The target is adenine phosphoribosyltransferase: MATSEEILEQTIKSTIRDIVDFPEPGIIFKDITPLLKDPQLCKAIVQSITDQLRPLQPDALACLDSRGFWFGLSIAMELGIPMIPIRKKGKLPYETVYEEYALEYGTNTIEMHTDAVQPGCRVAIHDDILATGGTAEATSKLIKKAKGEIIAYSFLIELDFLKGKDKLAPYCTTIQSLINY

The starting minibinder is: SKNAERRLAVLRRILAFGKKHGQPELIKLAELLIKIIEEGGEFPSEEQFQASLIMAIRFVEDYLN

The two are predicted to dock like this:
């Protein structure tokens, strides 16, 4: 008999959609947005992540723009903690702190509000996918600048063969993913 | 299935799209996946290849939004 985790994983994987010839002919992408059309599945996802994080007692949930926002607010509400939006530089109003990180063809910059994290704040970081780990690493650096403590990483999907965990391990080794590829 | 040529063809089109439209994260992802396949050690499984296309669409959606 399949466990509830195995059933959830199978349901998520079966919901993923091919987009043929998108954005141009000859390209086929995989789209996970159909998850949002199934409220029962969304509720199961939120509950599963909440149950994984609750024993760790985070003070805040930092969610990465934009796909970390999909379930992030709901998870934070279930935990009774604030959500901290982590966005590309220029998208947050008010005073922000930022972290710039290098890409092969330039740089990316992310930011959060200056008042989002107080020293000693226990932060869990959430996003939809862990691949190479670059954005989550940059978020980790941003939280450390604010003297926050990273107590967990939470993802829907982890691409194990890209070894993104290696980038995150110096900050925290508690990495939770609903499904692994 | 061992369909490395098909996977490379898909990834090279994604790489060309990224270069044409200046999407550095998409370029980086496509180049990494191509390198893994071409260097031949352990190819990603078909499931892992399909999952990487989930990540690739994230960058295209971010670009379009």
């Amino acid at each position: 008999m399949a466990t509830s985790e195995e059933i959830l994983e199978q349901t998520i994987k079966s919901t993923i959609r091919d987009i043929v010839d998108f954005p141009e002919p000859g390209i086929i992408f995989k789209d996970i947005t159909p998850l949002l059309k199934d409220p029962q599945l969304c509720k199961a996802i939120v509950q599963s992540i909440t149950d994984q994080l609750r024993p760790l007692q985070p003070d805040a949930l930092a969610c990465l723009d934009s796909r970390g926002f999909w379930f992030g607010l709901s998870i934070a509400m279930e935990l009774g903690i604030p959500m901290i939006p982590i966005r590309k530089k220029g998208k947050l109003p008010y005073e922000t702190v930022y972290e710039e990180y290098a890409l092969e063809y330039g740089t990316n910059t992310i930011e959060m509000h200056t008042d989002a994290v107080q020293p000693g704040c226990r932060v869990a970081i959430h996003d939809d996918i862990l691949a190479t780990g670059g954005t989550a690493e940059a978020t980790s650096k941003l939280i450390k600048k604010a003297k926050g403590e990273i107590i967990a990483y939470s993802f829907l999907i982890e691409l194990d063969f890209l070894k993104g965990k290696d980038k995150l391990a110096p900050y925290c080794t508690t990495i939770q993913s609903l499904i692994n590829y | 299935s061992k369909n490395a040529e098909r996977r490379l063809a898909v990834l090279r089109r994604i790489l060309a799209f990224g270069k044409k439209h200046g999407q550095p994260e998409l370029i980086k992802l496509a180049e990494l996946l191509i390198k893994i396949i071409e260097e031949g050690g352990e190819f990603p499984s078909e499931e892992q290849f399909q999952a990487s296309l989930i990540m690739a669409i994230r960058f295209v959606e971010d670009y379009l939004n």

All structures and outcomes here are computed, and none is measured in an assay.

The first mutant has histidine in place of the binder's Ile57, which in helix 3 rests against target Phe22 and Phe29. The edit is expected to improve binding greatly. Histidine keeps the Phe29 contact, reaches target Ile19 and Asp31, and hydrogen-bonds to target Arg67, suggesting that a polar ring suits this partly charged site. This mutant becomes the reference, on which further edits are made.

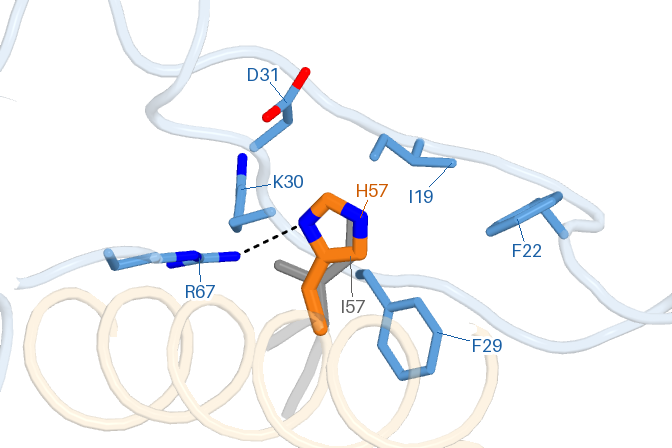
Histidine (orange) in place of Ile57 (gray), with target residues including Phe29, Asp31 and Arg67 in blue. Here and below, any dashes link polar atoms that lie close in one sampled model; a bond that most other predictions lack is treated as absent in the text.

Next come valine in place of Arg13, histidine in place of Glu47 and glutamate in place of Asp62. On the target, Arg13 touches Gly26, Glu47 meets Lys13 and Tyr181, and the Asp62 backbone bonds to Lys88. Against the reference, predicted binding is judged worse. The salt bridge to Lys13 disappears, a plausible cause that the combined edits leave unproven.

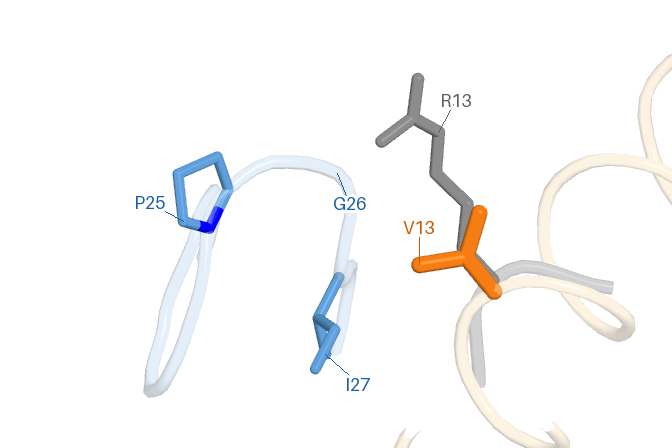
Valine in place of Arg13, near target Gly26 and Ile27.

Glycine in place of Ile54 alters a helix 3 residue lodged among target Ile16, Lys30, Ile32 and Ile129. On evaluation, it badly hurts modelled binding. Glycine offers only a backbone hydrogen bond to Lys30 and the binder shifts, probably because a hydrophobic anchor is gone.

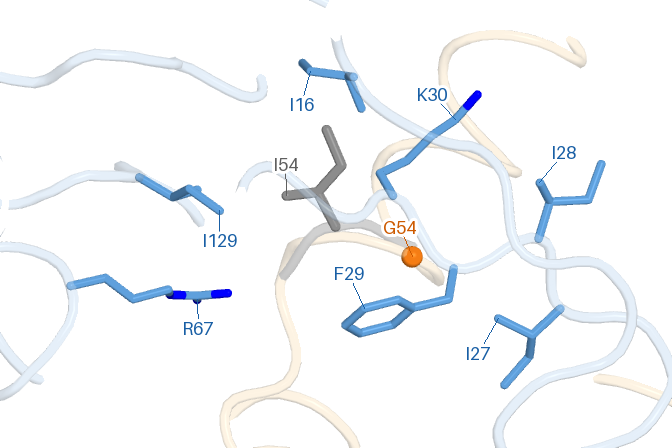
Glycine in place of Ile54, near target Ile16, Lys30 and Ile129.

Another mutant combines leucine in place of Ile14, tyrosine in place of Pro24 and methionine in place of Arg58. Ile14 touches target Phe29, Pro24 meets target Leu103 and Tyr105, and Arg58 forms salt bridges with target Asp127 and Asp128. The set amounts to a large predicted loss. No reliable complex emerges; leaving the aspartates without their positive partner may contribute.

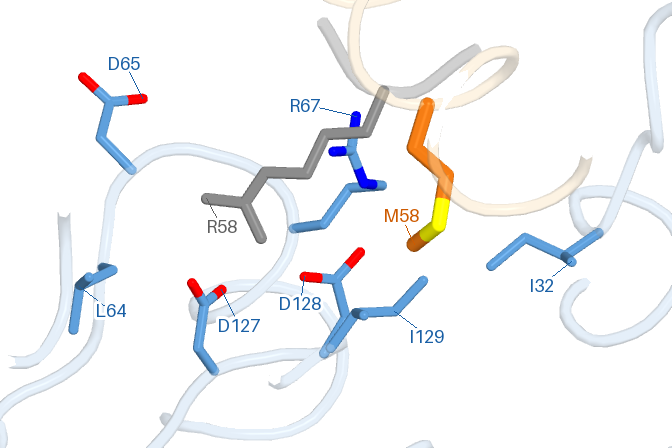
Methionine in place of Arg58, near target Asp127 and Asp128.

Aspartate in place of Lys19 accompanies isoleucine in place of Glu47 and asparagine in place of Gln48. Lys19 grazes target Tyr105, Glu47 pairs with target Lys13, and Gln48 lies against target Phe161 and Tyr181. With these edits, computed binding weakens sharply. The binder cannot be placed with confidence, so contacts cannot identify the cause.

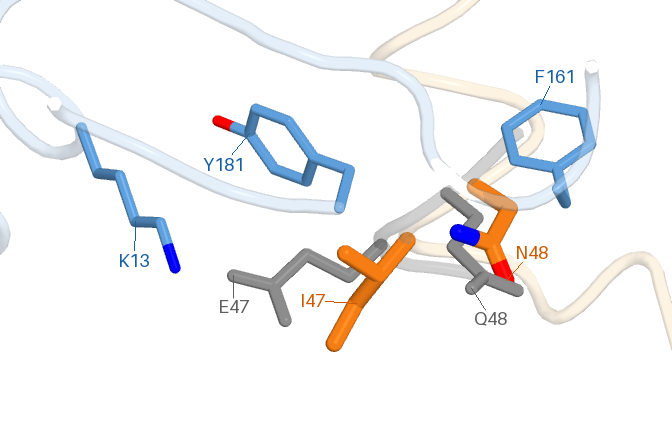
Asparagine in place of Gln48 and isoleucine in place of Glu47, near target Lys13, Phe161 and Tyr181.

The following mutant has methionine in place of Leu32, alanine in place of Pro44 and glycine in place of Ser52. Leu32 touches target Leu162, the loop residue Pro44 meets target Phe161, and Ser52 skims target Leu159 and Phe161. Relative to the reference, the edits confer diminished predicted binding. Methionine adds target Thr132, but the loop contact and two hydrogen bonds to target Lys30 vanish, perhaps because removing proline and adding glycine loosens the backbone.

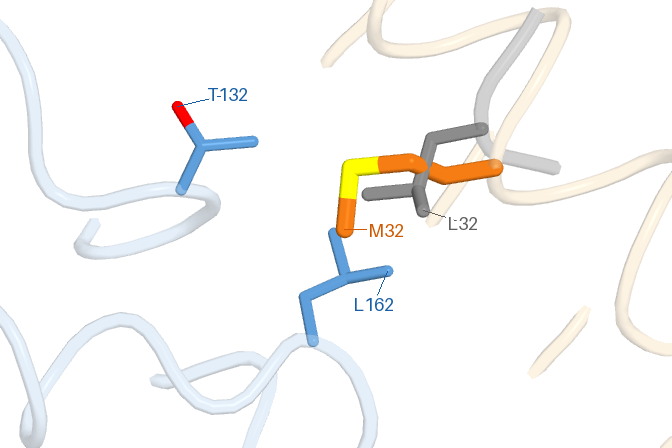
Methionine in place of Leu32, near target Thr132 and Leu162.

Tryptophan in place of Arg58 changes only the helix 3 partner of target Arg67, Asp127 and Asp128. It is expected to weaken binding severely. No dependable bound arrangement is found, and a bulky neutral ring presumably cannot stand in for arginine beside two carboxylates.

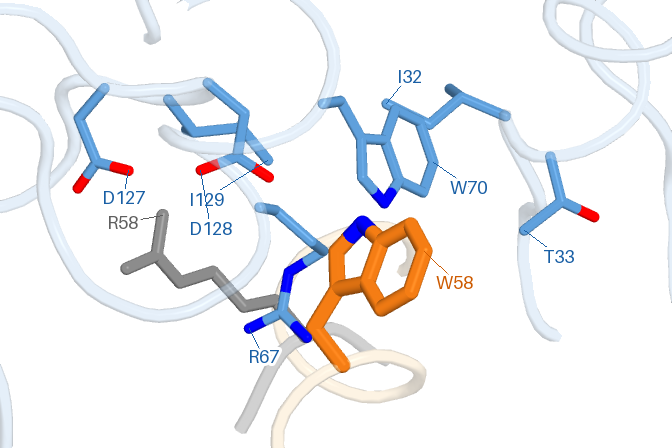
Tryptophan in place of Arg58, near target Arg67, Asp127 and Asp128.

Isoleucine in place of Pro24 is combined with valine in place of Glu47 and isoleucine in place of Val60. On the target, Pro24 touches Leu103 and Tyr105, Glu47 meets Lys13 and Tyr181, and Val60 contacts Pro23 and Phe29. Modelled binding is judged far worse than the reference's. Most packing survives, but the Lys13 salt bridge is again lost, which may explain part of the decline.

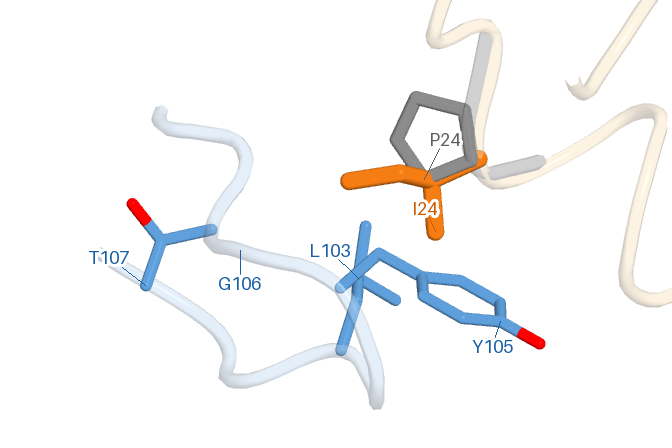
Isoleucine in place of Pro24, near target Leu103, Tyr105 and Gly106.

Aspartate in place of Ala51 affects a helix 3 contact with target Tyr181. In the prediction, this greatly hurts binding. The complex becomes uncertain, possibly because a larger, charged group is costly to bury where a methyl sat.

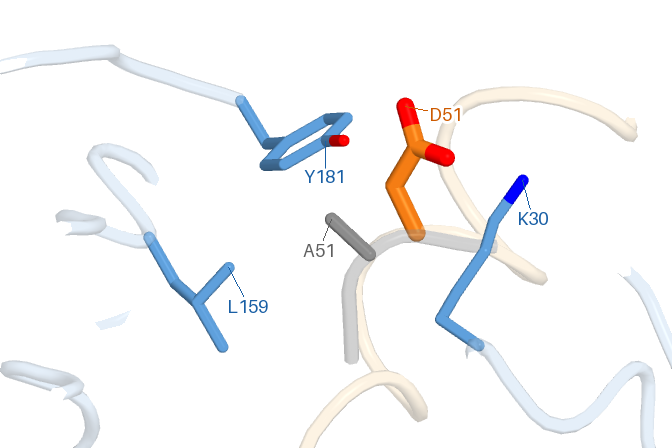
Aspartate in place of Ala51, near target Lys30, Leu159 and Tyr181.

Valine in place of Leu29 comes with tyrosine in place of Leu53 and lysine in place of His57. Leu29 brushes target Leu162, Leu53 lies on target Phe29 and Lys30, and His57 bonds to target Arg67. Together they represent a heavy loss for computed binding. No trustworthy placement results; lysine might repel Arg67, or tyrosine might crowd the target strand.

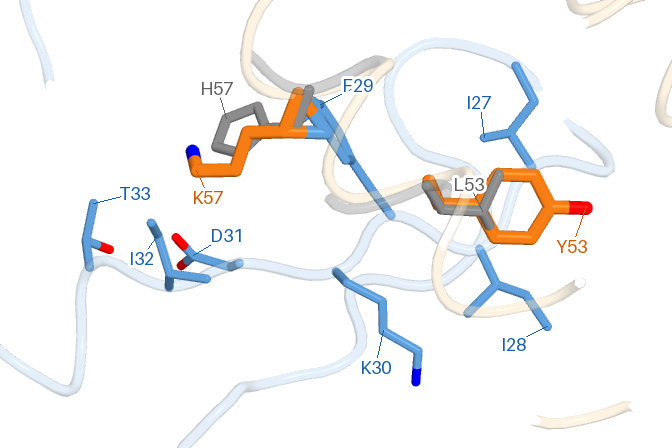
Lysine in place of His57 and tyrosine in place of Leu53, near target Phe29, Lys30 and Asp31.

Tyrosine in place of Gln48 puts a ring on helix 3 where glutamine meets target Phe161 and Tyr181. With this edit, predicted binding weakens markedly. Tyrosine retains both partners, so the contacts do not explain the result.

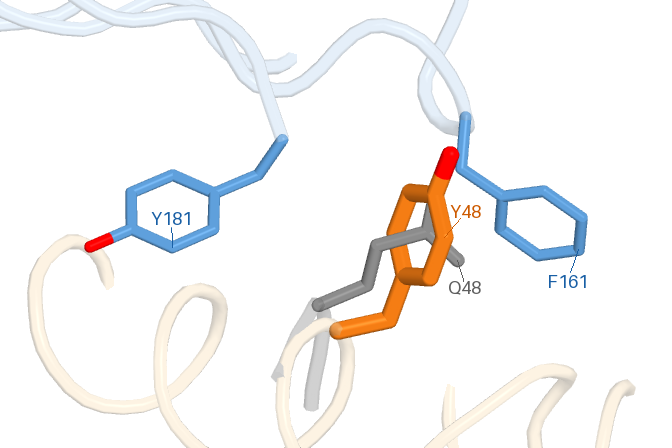
Tyrosine in place of Gln48, near target Phe161 and Tyr181.

Alanine in place of Met55 shortens a helix 3 side chain resting on target Ile129 and Ala131. Judged against the reference, it confers improved modelled binding. Alanine only grazes these residues and target Leu159, while binder Pro24 gains target Gly106. Less bulk may let the binder settle more comfortably. This mutant becomes the reference.

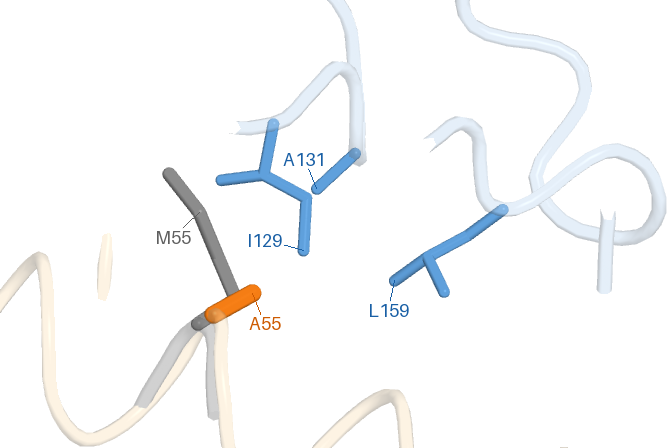
Alanine in place of Met55, near target Ile129, Ala131 and Leu159.

Next are tyrosine in place of Glu31, tryptophan in place of Gln48 and glutamate in place of Asn65. Glu31 bonds to target Tyr105, Gln48 touches target Phe161 and Tyr181, and the Asn65 backbone bonds to target Lys91. The combination is expected to weaken binding greatly. Binder Pro44 loses Phe161, and Glu65 bonds to target Ser66 but approaches the like-charged target Asp65. Crowding and repulsion may both contribute.

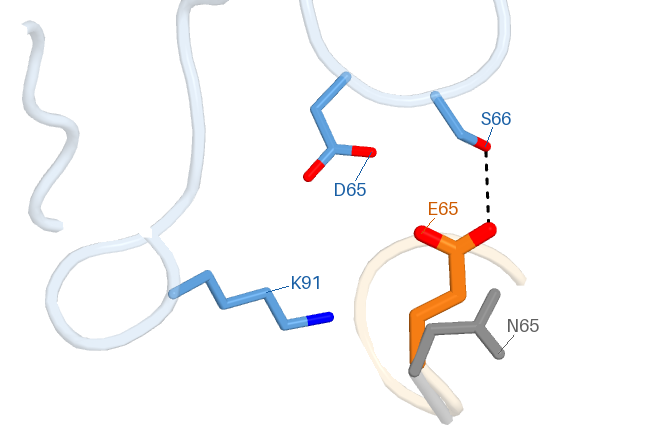
Glutamate in place of Asn65, near target Asp65, Ser66 and Lys91.

Methionine in place of Gln23 joins glutamate in place of Lys28 and lysine in place of Glu31. The loop residue Gln23 has no stable target partner; on helix 2, Lys28 touches target Thr132 near target Lys167, and Glu31 bonds to target Tyr105 near target Glu104. Predicted binding is judged better than the reference's. Glu28 now bonds to Thr132 and pairs with Lys167, Lys31 pairs with Glu104, and Met23 stays unengaged. Turning repulsions into salt bridges is the likely benefit, although no edit is isolated. All three pass into the reference.

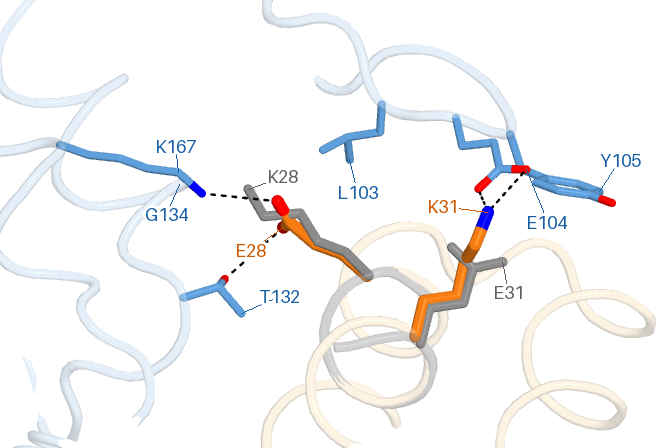
Glutamate in place of Lys28 and lysine in place of Glu31, near target Glu104, Thr132 and Lys167.

Alanine in place of Ser52 removes a hydroxyl where helix 3 skims target Leu159 and Phe161. On evaluation, it neither helps nor hurts computed binding. The same faint contacts persist, suggesting that the hydroxyl matters little. The reference keeps serine.

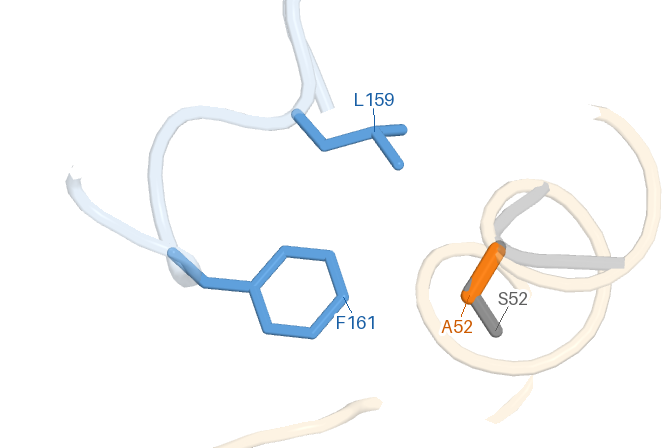
Alanine in place of Ser52, near target Leu159 and Phe161.

Arginine in place of Lys19 changes a helix 1 contact with target Tyr105. The edit proves essentially neutral for predicted binding and is not retained. Arginine adds a hydrogen bond to Tyr105, which perhaps merely replaces one to water.

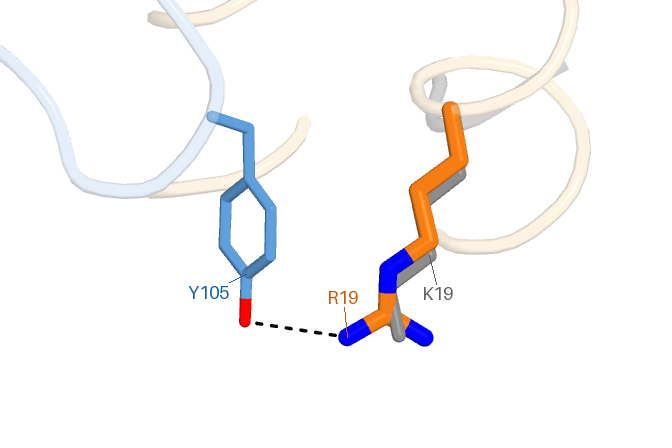
Arginine in place of Lys19, near target Tyr105.

Asparagine in place of Glu25 alters a helix 2 residue that bonds to target Tyr101 and Asn108 and touches target Leu103. With it, modelled binding holds steady. Only the Asn108 bond remains, so the other contacts appear dispensable. The reference is unchanged.

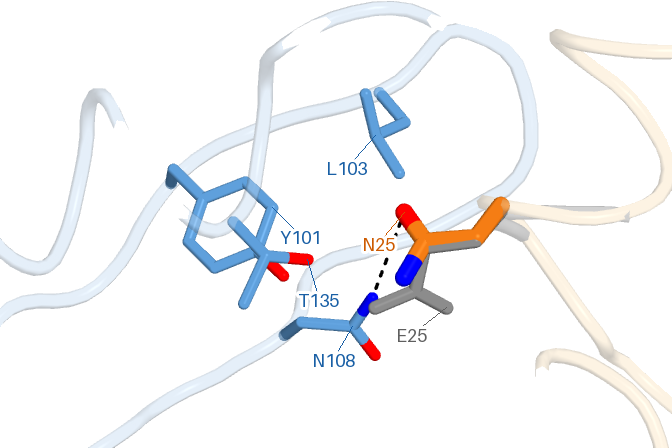
Asparagine in place of Glu25, near target Tyr101, Leu103 and Asn108.

Lysine in place of Leu33 introduces charge where helix 2 meets target Phe161 and Leu162. Against the reference, it confers much diminished predicted binding. The Leu162 contact is lost and helix 1 contacts rearrange; this hydrophobic patch probably accommodates charge poorly.

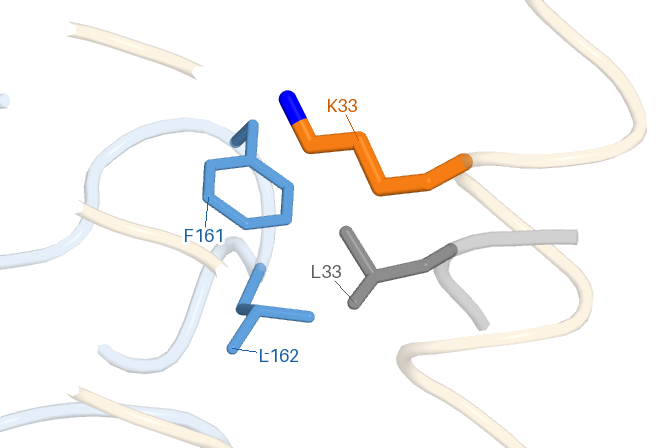
Lysine in place of Leu33, near target Phe161 and Leu162.

The best design overall carries Met23, Glu28, Lys31, Ala55 and His57, and is predicted to bind far better than the start, with a confidently modelled interface: SKNAERRLAVLRRILAFGKKHGMPELIELAKLLIKIIEEGGEFPSEEQFQASLIAAHRFVEDYLN

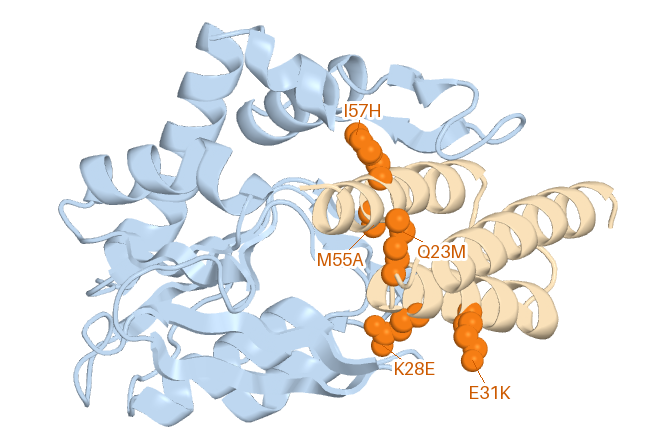
The final complex, with the target pale blue, the binder pale orange and side chains that differ from the start as orange spheres.

The predictions favor an interface carried by binder helix 3: hydrophobic Ile54 among the target's isoleucines, a polar ring at 57 beside target Arg67, and positive Arg58 against target Asp127 and Asp128. They prefer small alanines at 51 and 55, glutamine at 48 and, less certainly, glutamate at 47 opposite target Lys13. On helix 2, they favor nonpolar Leu33 against target Phe161 and Leu162 and, on evidence from combined edits, an acid at 28 and a base at 31 to complement target Lys167 and Glu104. Binder positions 19, 25 and 52 tolerate modest changes. The predictions argue against aromatic rings at 48, charge at 33 or 51, removing the side chain at 54, and giving up the positive charge at 58.